# Stepwise mutation of an antibody Fv against a heavy-metal-associated domain

The target was a heavy-metal-associated domain-containing protein from Thermus.

Target sequence: MNRVLIGIRGEPTPEGMERILKALRDLEGTSQVQATGPAQVLVEYDPQVLTVMDLLRTIREQGFLAGML

Starting Fv, numbered sequentially along each chain: VH: QVQLQQSGPGLVKPSQTLSLTCGISGDSISSRRNEWNWLRQSPSRGLEWLGRTYIYGGVINDYAVSMKSRITINPDTSRNQFSLQLNSVTPEDTAVYYCARQRRGYRGREYTGFDVWGRGTLVTVSS VL: QSVLTQPPSASGTPGQRVTISCSGSSSNTGYNPVNWYQQVPGKPPKLLIYYNNKRPSGVSDRFSGSKSGTSASLAISGLQSEDEADYYCEAGDVSNMAQVFGGGTKLTVL

Predicted starting complex, target first:
Amino acid sequence: MNRVLIGIRGEPTPEGMERILKALRDLEGTSQVQATGPAQVLVEYDPQVLTVMDLLRTIREQGFLAGML
Amino acid sequence: QVQLQQSGPGLVKPSQTLSLTCGISGDSISSRRNEWNWLRQSPSRGLEWLGRTYIYGGVINDYAVSMKSRITINPDTSRNQFSLQLNSVTPEDTAVYYCARQRRGYRGREYTGFDVWGRGTLVTVSS
Amino acid sequence: QSVLTQPPSASGTPGQRVTISCSGSSSNTGYNPVNWYQQVPGKPPKLLIYYNNKRPSGVSDRFSGSKSGTSASLAISGLQSEDEADYYCEAGDVSNMAQVFGGGTKLTVL
């Protein structure tokens, strides 16, 4: 398992953050997905299946920009 | 078996628009696992990624920073194909252009690199 | 100038083991897996190794890959004359959601 910290550009609403968390948790290959701040998410993922680019793309599909912290 | 069929003119005059099309057989442009890419290759610049398109609800595009003022990539779901338009070309845009599929990690299926490529189209930009 | 750095050439004799390096930065090979492509003259690149060390179906186990930090390596064991080709490394780059390539390495089999 790999662990990465992702920053969300612009502070999402609580509803926006929940959409992000749900989308990341629905990926097969994530094991822990936690909001660690109002615009910050910690993701544990299986590097055999997912890439960091896959995680960022998933957040973009929810309407948010994100980058590595 | 997935195949990519490229079409478009091989000669373009400076300042005009380069236009190419990539047809997809054996796969769907709408697959959420697939990303559809344009690349090019020249002796002086090597292999360059130009941009991608994929469909997730709507159309999502990414373009190389160096190209994004001149490039457009459009999917066409009814024809199962995607296009490249590069505006205001110069002789430095002379290259072999490729379309390629890249597969993202999705629903337990692993990421791959560019696993299917078109045969390439030499485009010469010259007067 | 390619984003990823590869040696421009490599050589070996039949039966030898040859390695080709690929050096990147934190935003590309640091965060993302490295893929390798083989290209023979007149043909498109062919996926040789993906996700650092995985082989697609039909690729000989003489080809192997590894990554440590921001640097990656392709190894070819039991070198054969048909291995003479250009080899490219590639990775995603998280700073701009792009894919970036090495400059390529021309492998000559002596």

All structures and binding effects described here were computed, and none was tested experimentally.

## Step 1: VH R104Y

VH R104, in CDR-H3, lay against target R57, hydrogen-bonded to target T58 and formed a salt bridge with target E61. The R104Y variant showed greatly reduced predicted binding and was dropped. It could not be placed reliably on the target. A rigid ring may have fitted this polar patch less well than flexible arginine.

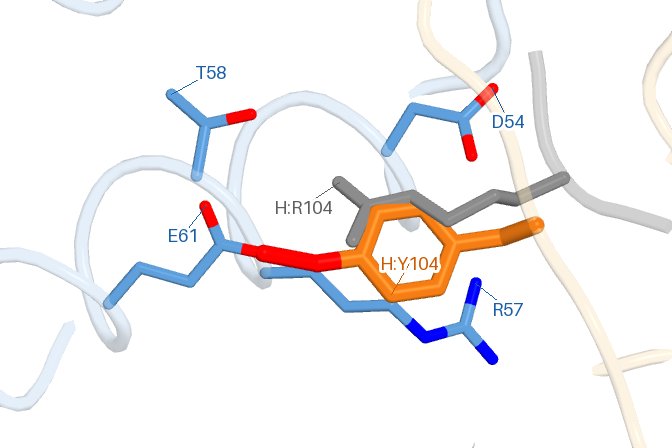
VH R104Y, with the old side chain in gray, the new one in orange and target D54, R57, T58 and E61 in blue. In every panel, a dashed line is a polar contact in that particular model; the description keeps to bonds found in a majority of the models.

## Step 2: VH Y111N and VL Y31W

VH Y111, in CDR-H3, touched target T51 and shared a backbone hydrogen bond with target V49, while VL Y31, in CDR-L1, rested on target M68. The double mutant was predicted to bind much more strongly than the starting Fv and became the baseline.

VH N111 made no stable contact, but VL W31 reached target V52 as well as M68. Better nonpolar packing may have outweighed the lost contacts, although neither mutation was tested alone.

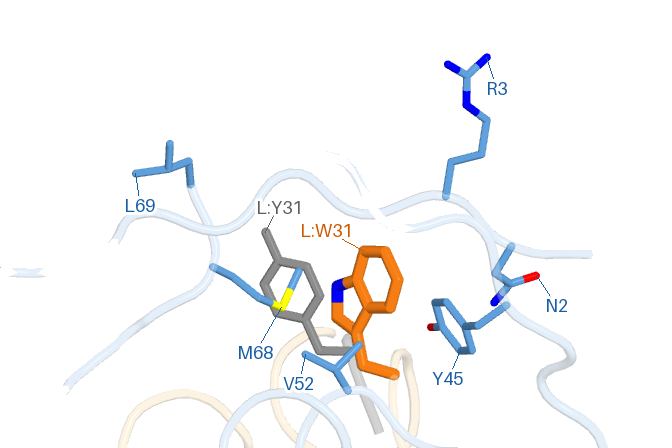
VL Y31W near target Y45, V52 and M68.

## Step 3: VH G105Y

The backbone of VH G105, in CDR-H3, hydrogen-bonded to target D54. When modeled, G105Y appeared to impair binding severely, so the baseline stayed.

The tyrosine lay against target V49 and L50, but the bond to D54 disappeared, as did one between VH G108 and target E28. Replacing glycine probably shifted the loop, at a cost that the new packing did not repay in this background.

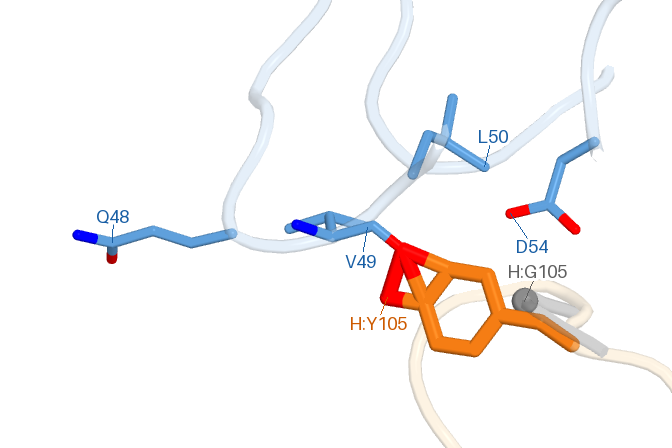
VH G105Y near target Q48, V49, L50 and D54.

## Step 4: VH Y56K, VH R104Y and VL M97F

VH Y56, in CDR-H2, touched target E61, and VH R104 engaged target R57, T58 and E61. VL M97, in CDR-L3, sat against target M53 and L56. The variant's predicted affinity came out far behind the baseline, and it was discarded. No dependable binding arrangement emerged. VH R104Y, already harmful alone, was the likeliest cause.

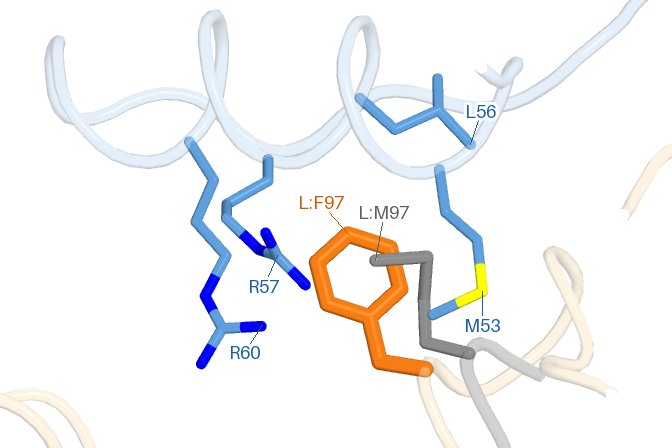
VL M97F near target M53, L56, R57 and R60.

## Step 5: VH R104Y, VH G105Y and VL M97F

This step again replaced VH R104, beside target R57, T58 and E61, and VL M97, against target M53 and L56. It also changed VH G105, the partner of target D54. The variant showed sharply reduced computed binding and was rejected. Its position on the target was uncertain, as with both earlier variants containing VH R104Y.

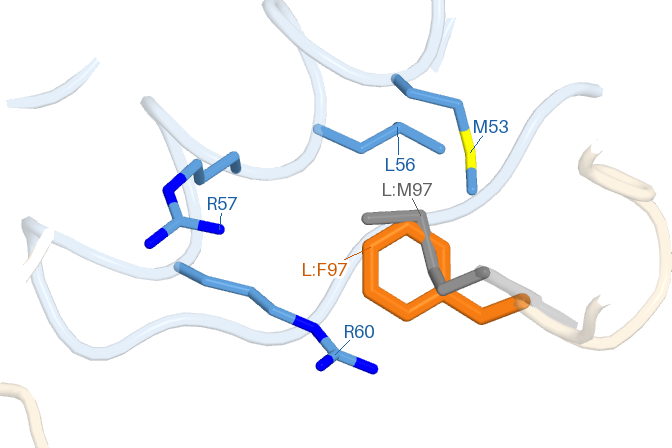
VL M97F with target M53, L56, R57 and R60.

## Step 6: VH G105Y, VL N32D and VL M97F

VH G105 bonded to target D54, VL N32 in CDR-L1 grazed target T51 and M53, and VL M97 touched target M53 and L56. The triple mutant was expected to bind more strongly than the baseline and replaced it.

VL F97 spanned target M53, L56, R57 and R60. VH Y105 met target V49 and L50, VL D32 remained peripheral, and VL V94 gained a backbone hydrogen bond with target M68. VH R104 lost its salt bridge to target E61, suggesting that this pairing was dispensable.

A phenyl ring can cover both hydrophobic residues and the aliphatic stems of arginines, which plausibly suited this target helix. No single mutation could be credited, but the step showed that one disfavored alone, VH G105Y, could belong to a favorable combination.

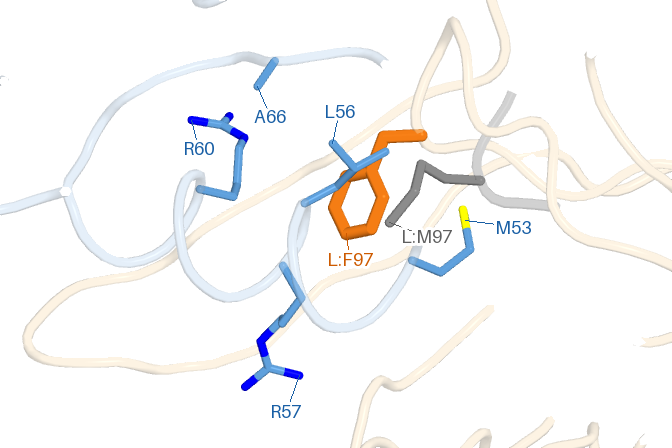
VL M97F beside target M53, L56, R57, R60 and A66.

## Step 7: VL Q99W

VL Q99, in CDR-L3, only brushed target M53. In the model, Q99W appeared to leave binding essentially unaffected, and it was not kept. The tryptophan settled against M53 while VH Y105 lost touch with target L50, so gain and loss may have canceled.

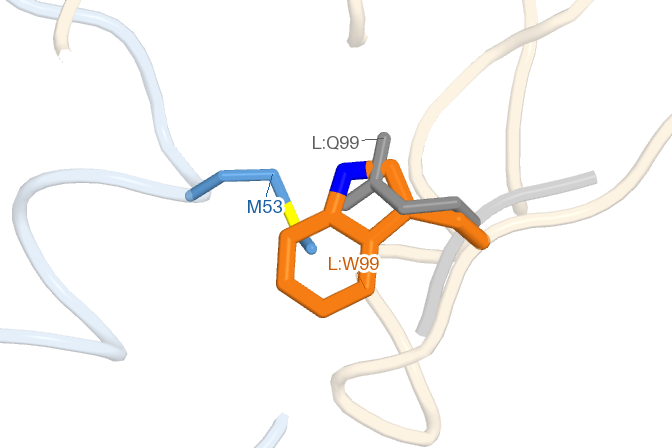
VL Q99W beside target M53.

## Step 8: VH R33K

VH R33, in CDR-H1, made marginal contact with target R57. The computed affinity of R33K came out about even with the baseline, which was retained. Lysine kept the same charge and slight contact, probably explaining the similarity.

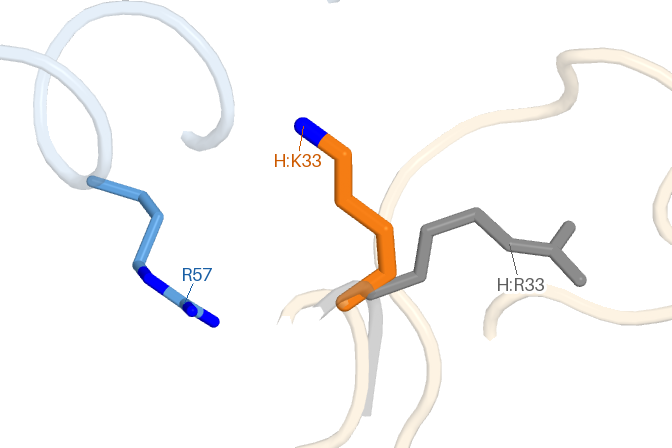
VH R33K near target R57.

## Step 9: VH E35R and VH Y54N

VH E35, in CDR-H1, and VH Y54, in CDR-H2, both pressed against target R57, with the glutamate also forming a salt bridge. The variant showed far poorer predicted binding and was dropped.

No trustworthy complex was obtained. The charge reversal probably turned attraction to R57 into repulsion, while asparagine removed aromatic support, but the two effects could not be separated.

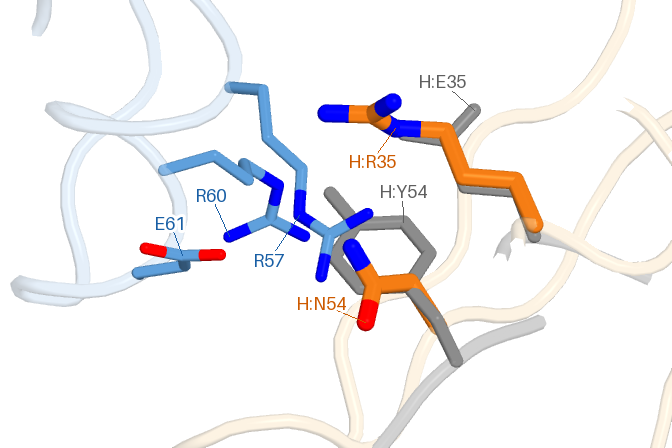
VH E35R and Y54N, overlaid on the earlier design's pose, near target R57, R60 and E61.

## Step 10: VH I60Q

VH I60, in CDR-H2, lay across target R60 and E61. I60Q was predicted to bind much more weakly than the baseline and was rejected.

Glutamine held no lasting contact. Backbone hydrogen bonds also vanished from VH R32 to target R57, VH N61 to target R60 and VL V94 to target M68, although VH R104 regained its salt bridge to target E61. Isoleucine likely steadied the interface by covering the nonpolar portions of charged side chains.

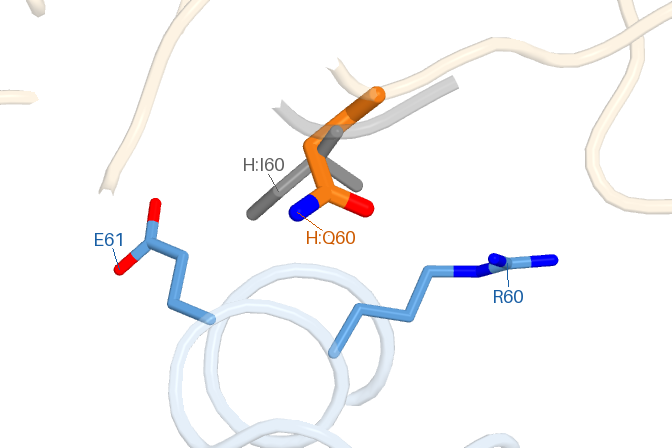
VH I60Q near target R60 and E61.

## Step 11: VH Y54W and VL F97I

VH Y54 rested on target R57, and VL F97 covered target M53, L56, R57 and R60. Modeled together, the mutations appeared to impair binding greatly, and neither was kept. The binding geometry was unresolved. Tryptophan may have crowded R57, or branched isoleucine may have covered the helix poorly.

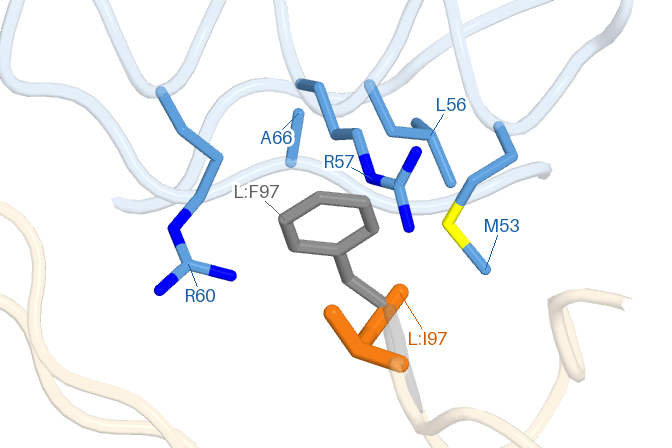
VL F97I near target M53, L56, R57 and R60.

## Step 12: VH Y56N

VH Y56 leaned on target E61. The predicted affinity of Y56N came out roughly level with the baseline, which stayed. Asparagine still touched E61, suggesting that a ring was unnecessary here, although VH R32 lost its backbone hydrogen bond to target R57.

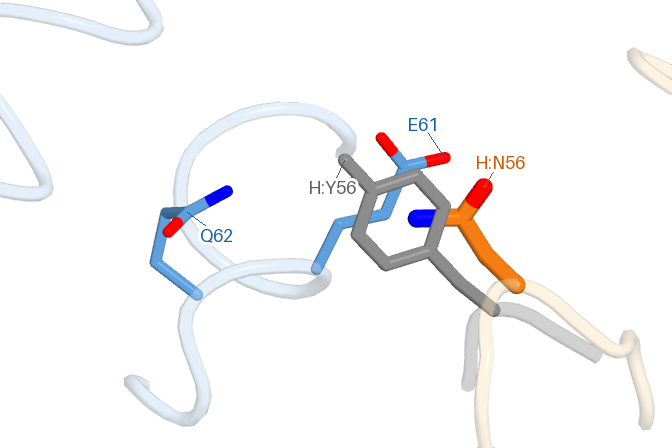
VH Y56N near target E61 and Q62.

## Step 13: VL W31P

In the baseline, VL W31 lay against target M68. The W31P variant showed improved predicted binding and was carried forward. Proline also touched M68, so the contacts did not explain the gain. Its constrained backbone may have favored a suitable CDR-L1 shape.

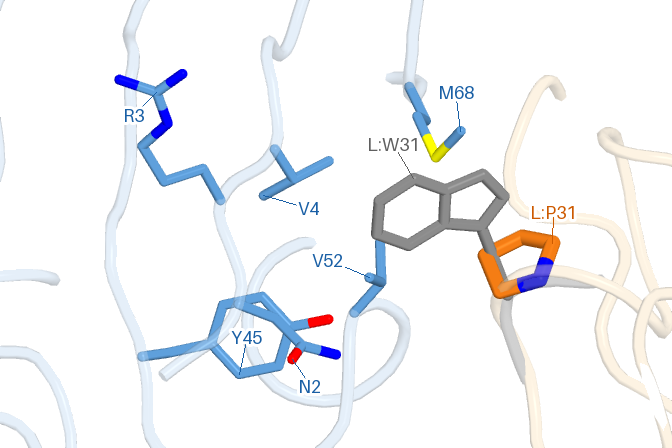
VL W31P near target V4, Y45, V52 and M68.

## Step 14: VH R33E, VH Y106F and VL F97M

VH R33 sat near the similarly charged target R57. VH Y106, in CDR-H3, touched target L27 and E28 and hydrogen-bonded to the E28 backbone, while its own backbone bonded to target D54. VL F97 spanned target M53, L56, R57 and R60. The variant was expected to bind far more weakly than the baseline and was discarded.

VH E33 found no stable partner. VH F106 met target L27, L50 and D54 without either hydrogen bond, VL M97 missed target M53, and VH R107 lost its salt bridge to target E28. Looser CDR-H3 anchoring and reduced helix coverage may both have contributed.

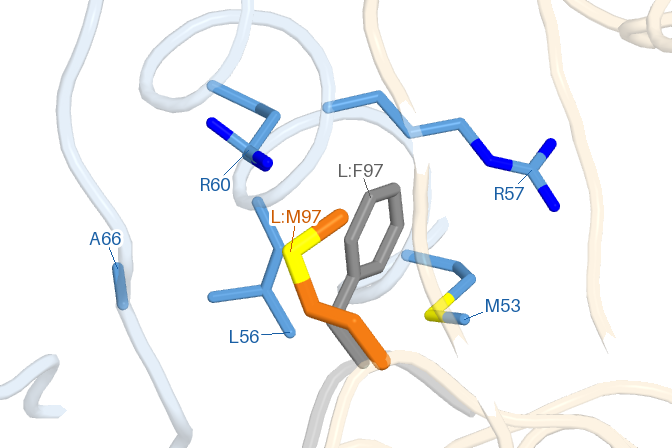
VL F97M near target M53, L56, R57 and R60.

## Step 15: VH Y54Q, VH R107I and VL S26A

VH Y54 supported target R57. VH R107, in CDR-H3, formed a salt bridge with target E28 and a backbone hydrogen bond with target V49. VL S26, in CDR-L1, skimmed target M68. The modeled combination appeared to weaken binding substantially, leaving the baseline in place.

VH Q54 hydrogen-bonded to target E61 instead, VH I107 had no persistent contact, and VL A26 stayed peripheral. The lost VH interactions probably mattered most, though no mutation was isolated.

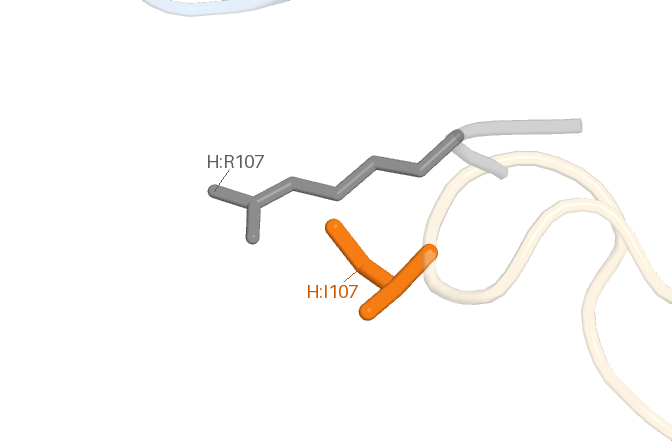
VH R107I, with the old binder overlaid on the new pose and no target residue close enough to be drawn.

## The resulting Fv: VH G105Y and Y111N with VL Y31P, N32D and M97F

The best design came from step 13 and incorporated steps 2 and 6. It was predicted to bind far better than the starting Fv, with a confidently modeled interface.

Final sequence: VH: QVQLQQSGPGLVKPSQTLSLTCGISGDSISSRRNEWNWLRQSPSRGLEWLGRTYIYGGVINDYAVSMKSRITINPDTSRNQFSLQLNSVTPEDTAVYYCARQRRYYRGRENTGFDVWGRGTLVTVSS VL: QSVLTQPPSASGTPGQRVTISCSGSSSNTGPDPVNWYQQVPGKPPKLLIYYNNKRPSGVSDRFSGSKSGTSASLAISGLQSEDEADYYCEAGDVSNFAQVFGGGTKLTVL

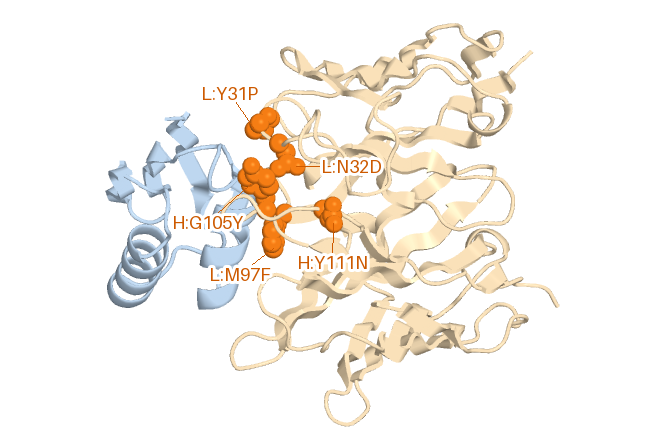
The final complex, with the target in pale blue, the Fv in pale orange and side chains that differ from the start as orange spheres.

Along the target helix from M53 to E61, the predictions favored nonpolar packing combined with complementary charge. That meant rings at VL F97 and VH Y54, an aliphatic side chain at VH I60, and acidic VH E35 and D62 opposite target R57 and R60, respectively.

In CDR-H3, they favored retaining VH Y106 and R107, which offered a hydroxyl and a positive charge to target E28. VH Y105 covered target Q48 to T51 but was accepted only in combination. Near target M68, the preferred design used compact, nonpolar VL P31 and V94.

The mutations VH R33K, VH Y56N and VL Q99W made little predicted difference. The models argued against tyrosine at VH 104, glutamine at VH 60, and combinations that reversed the charge of VH E35 or replaced VH Y54, Y106, R107 or VL F97.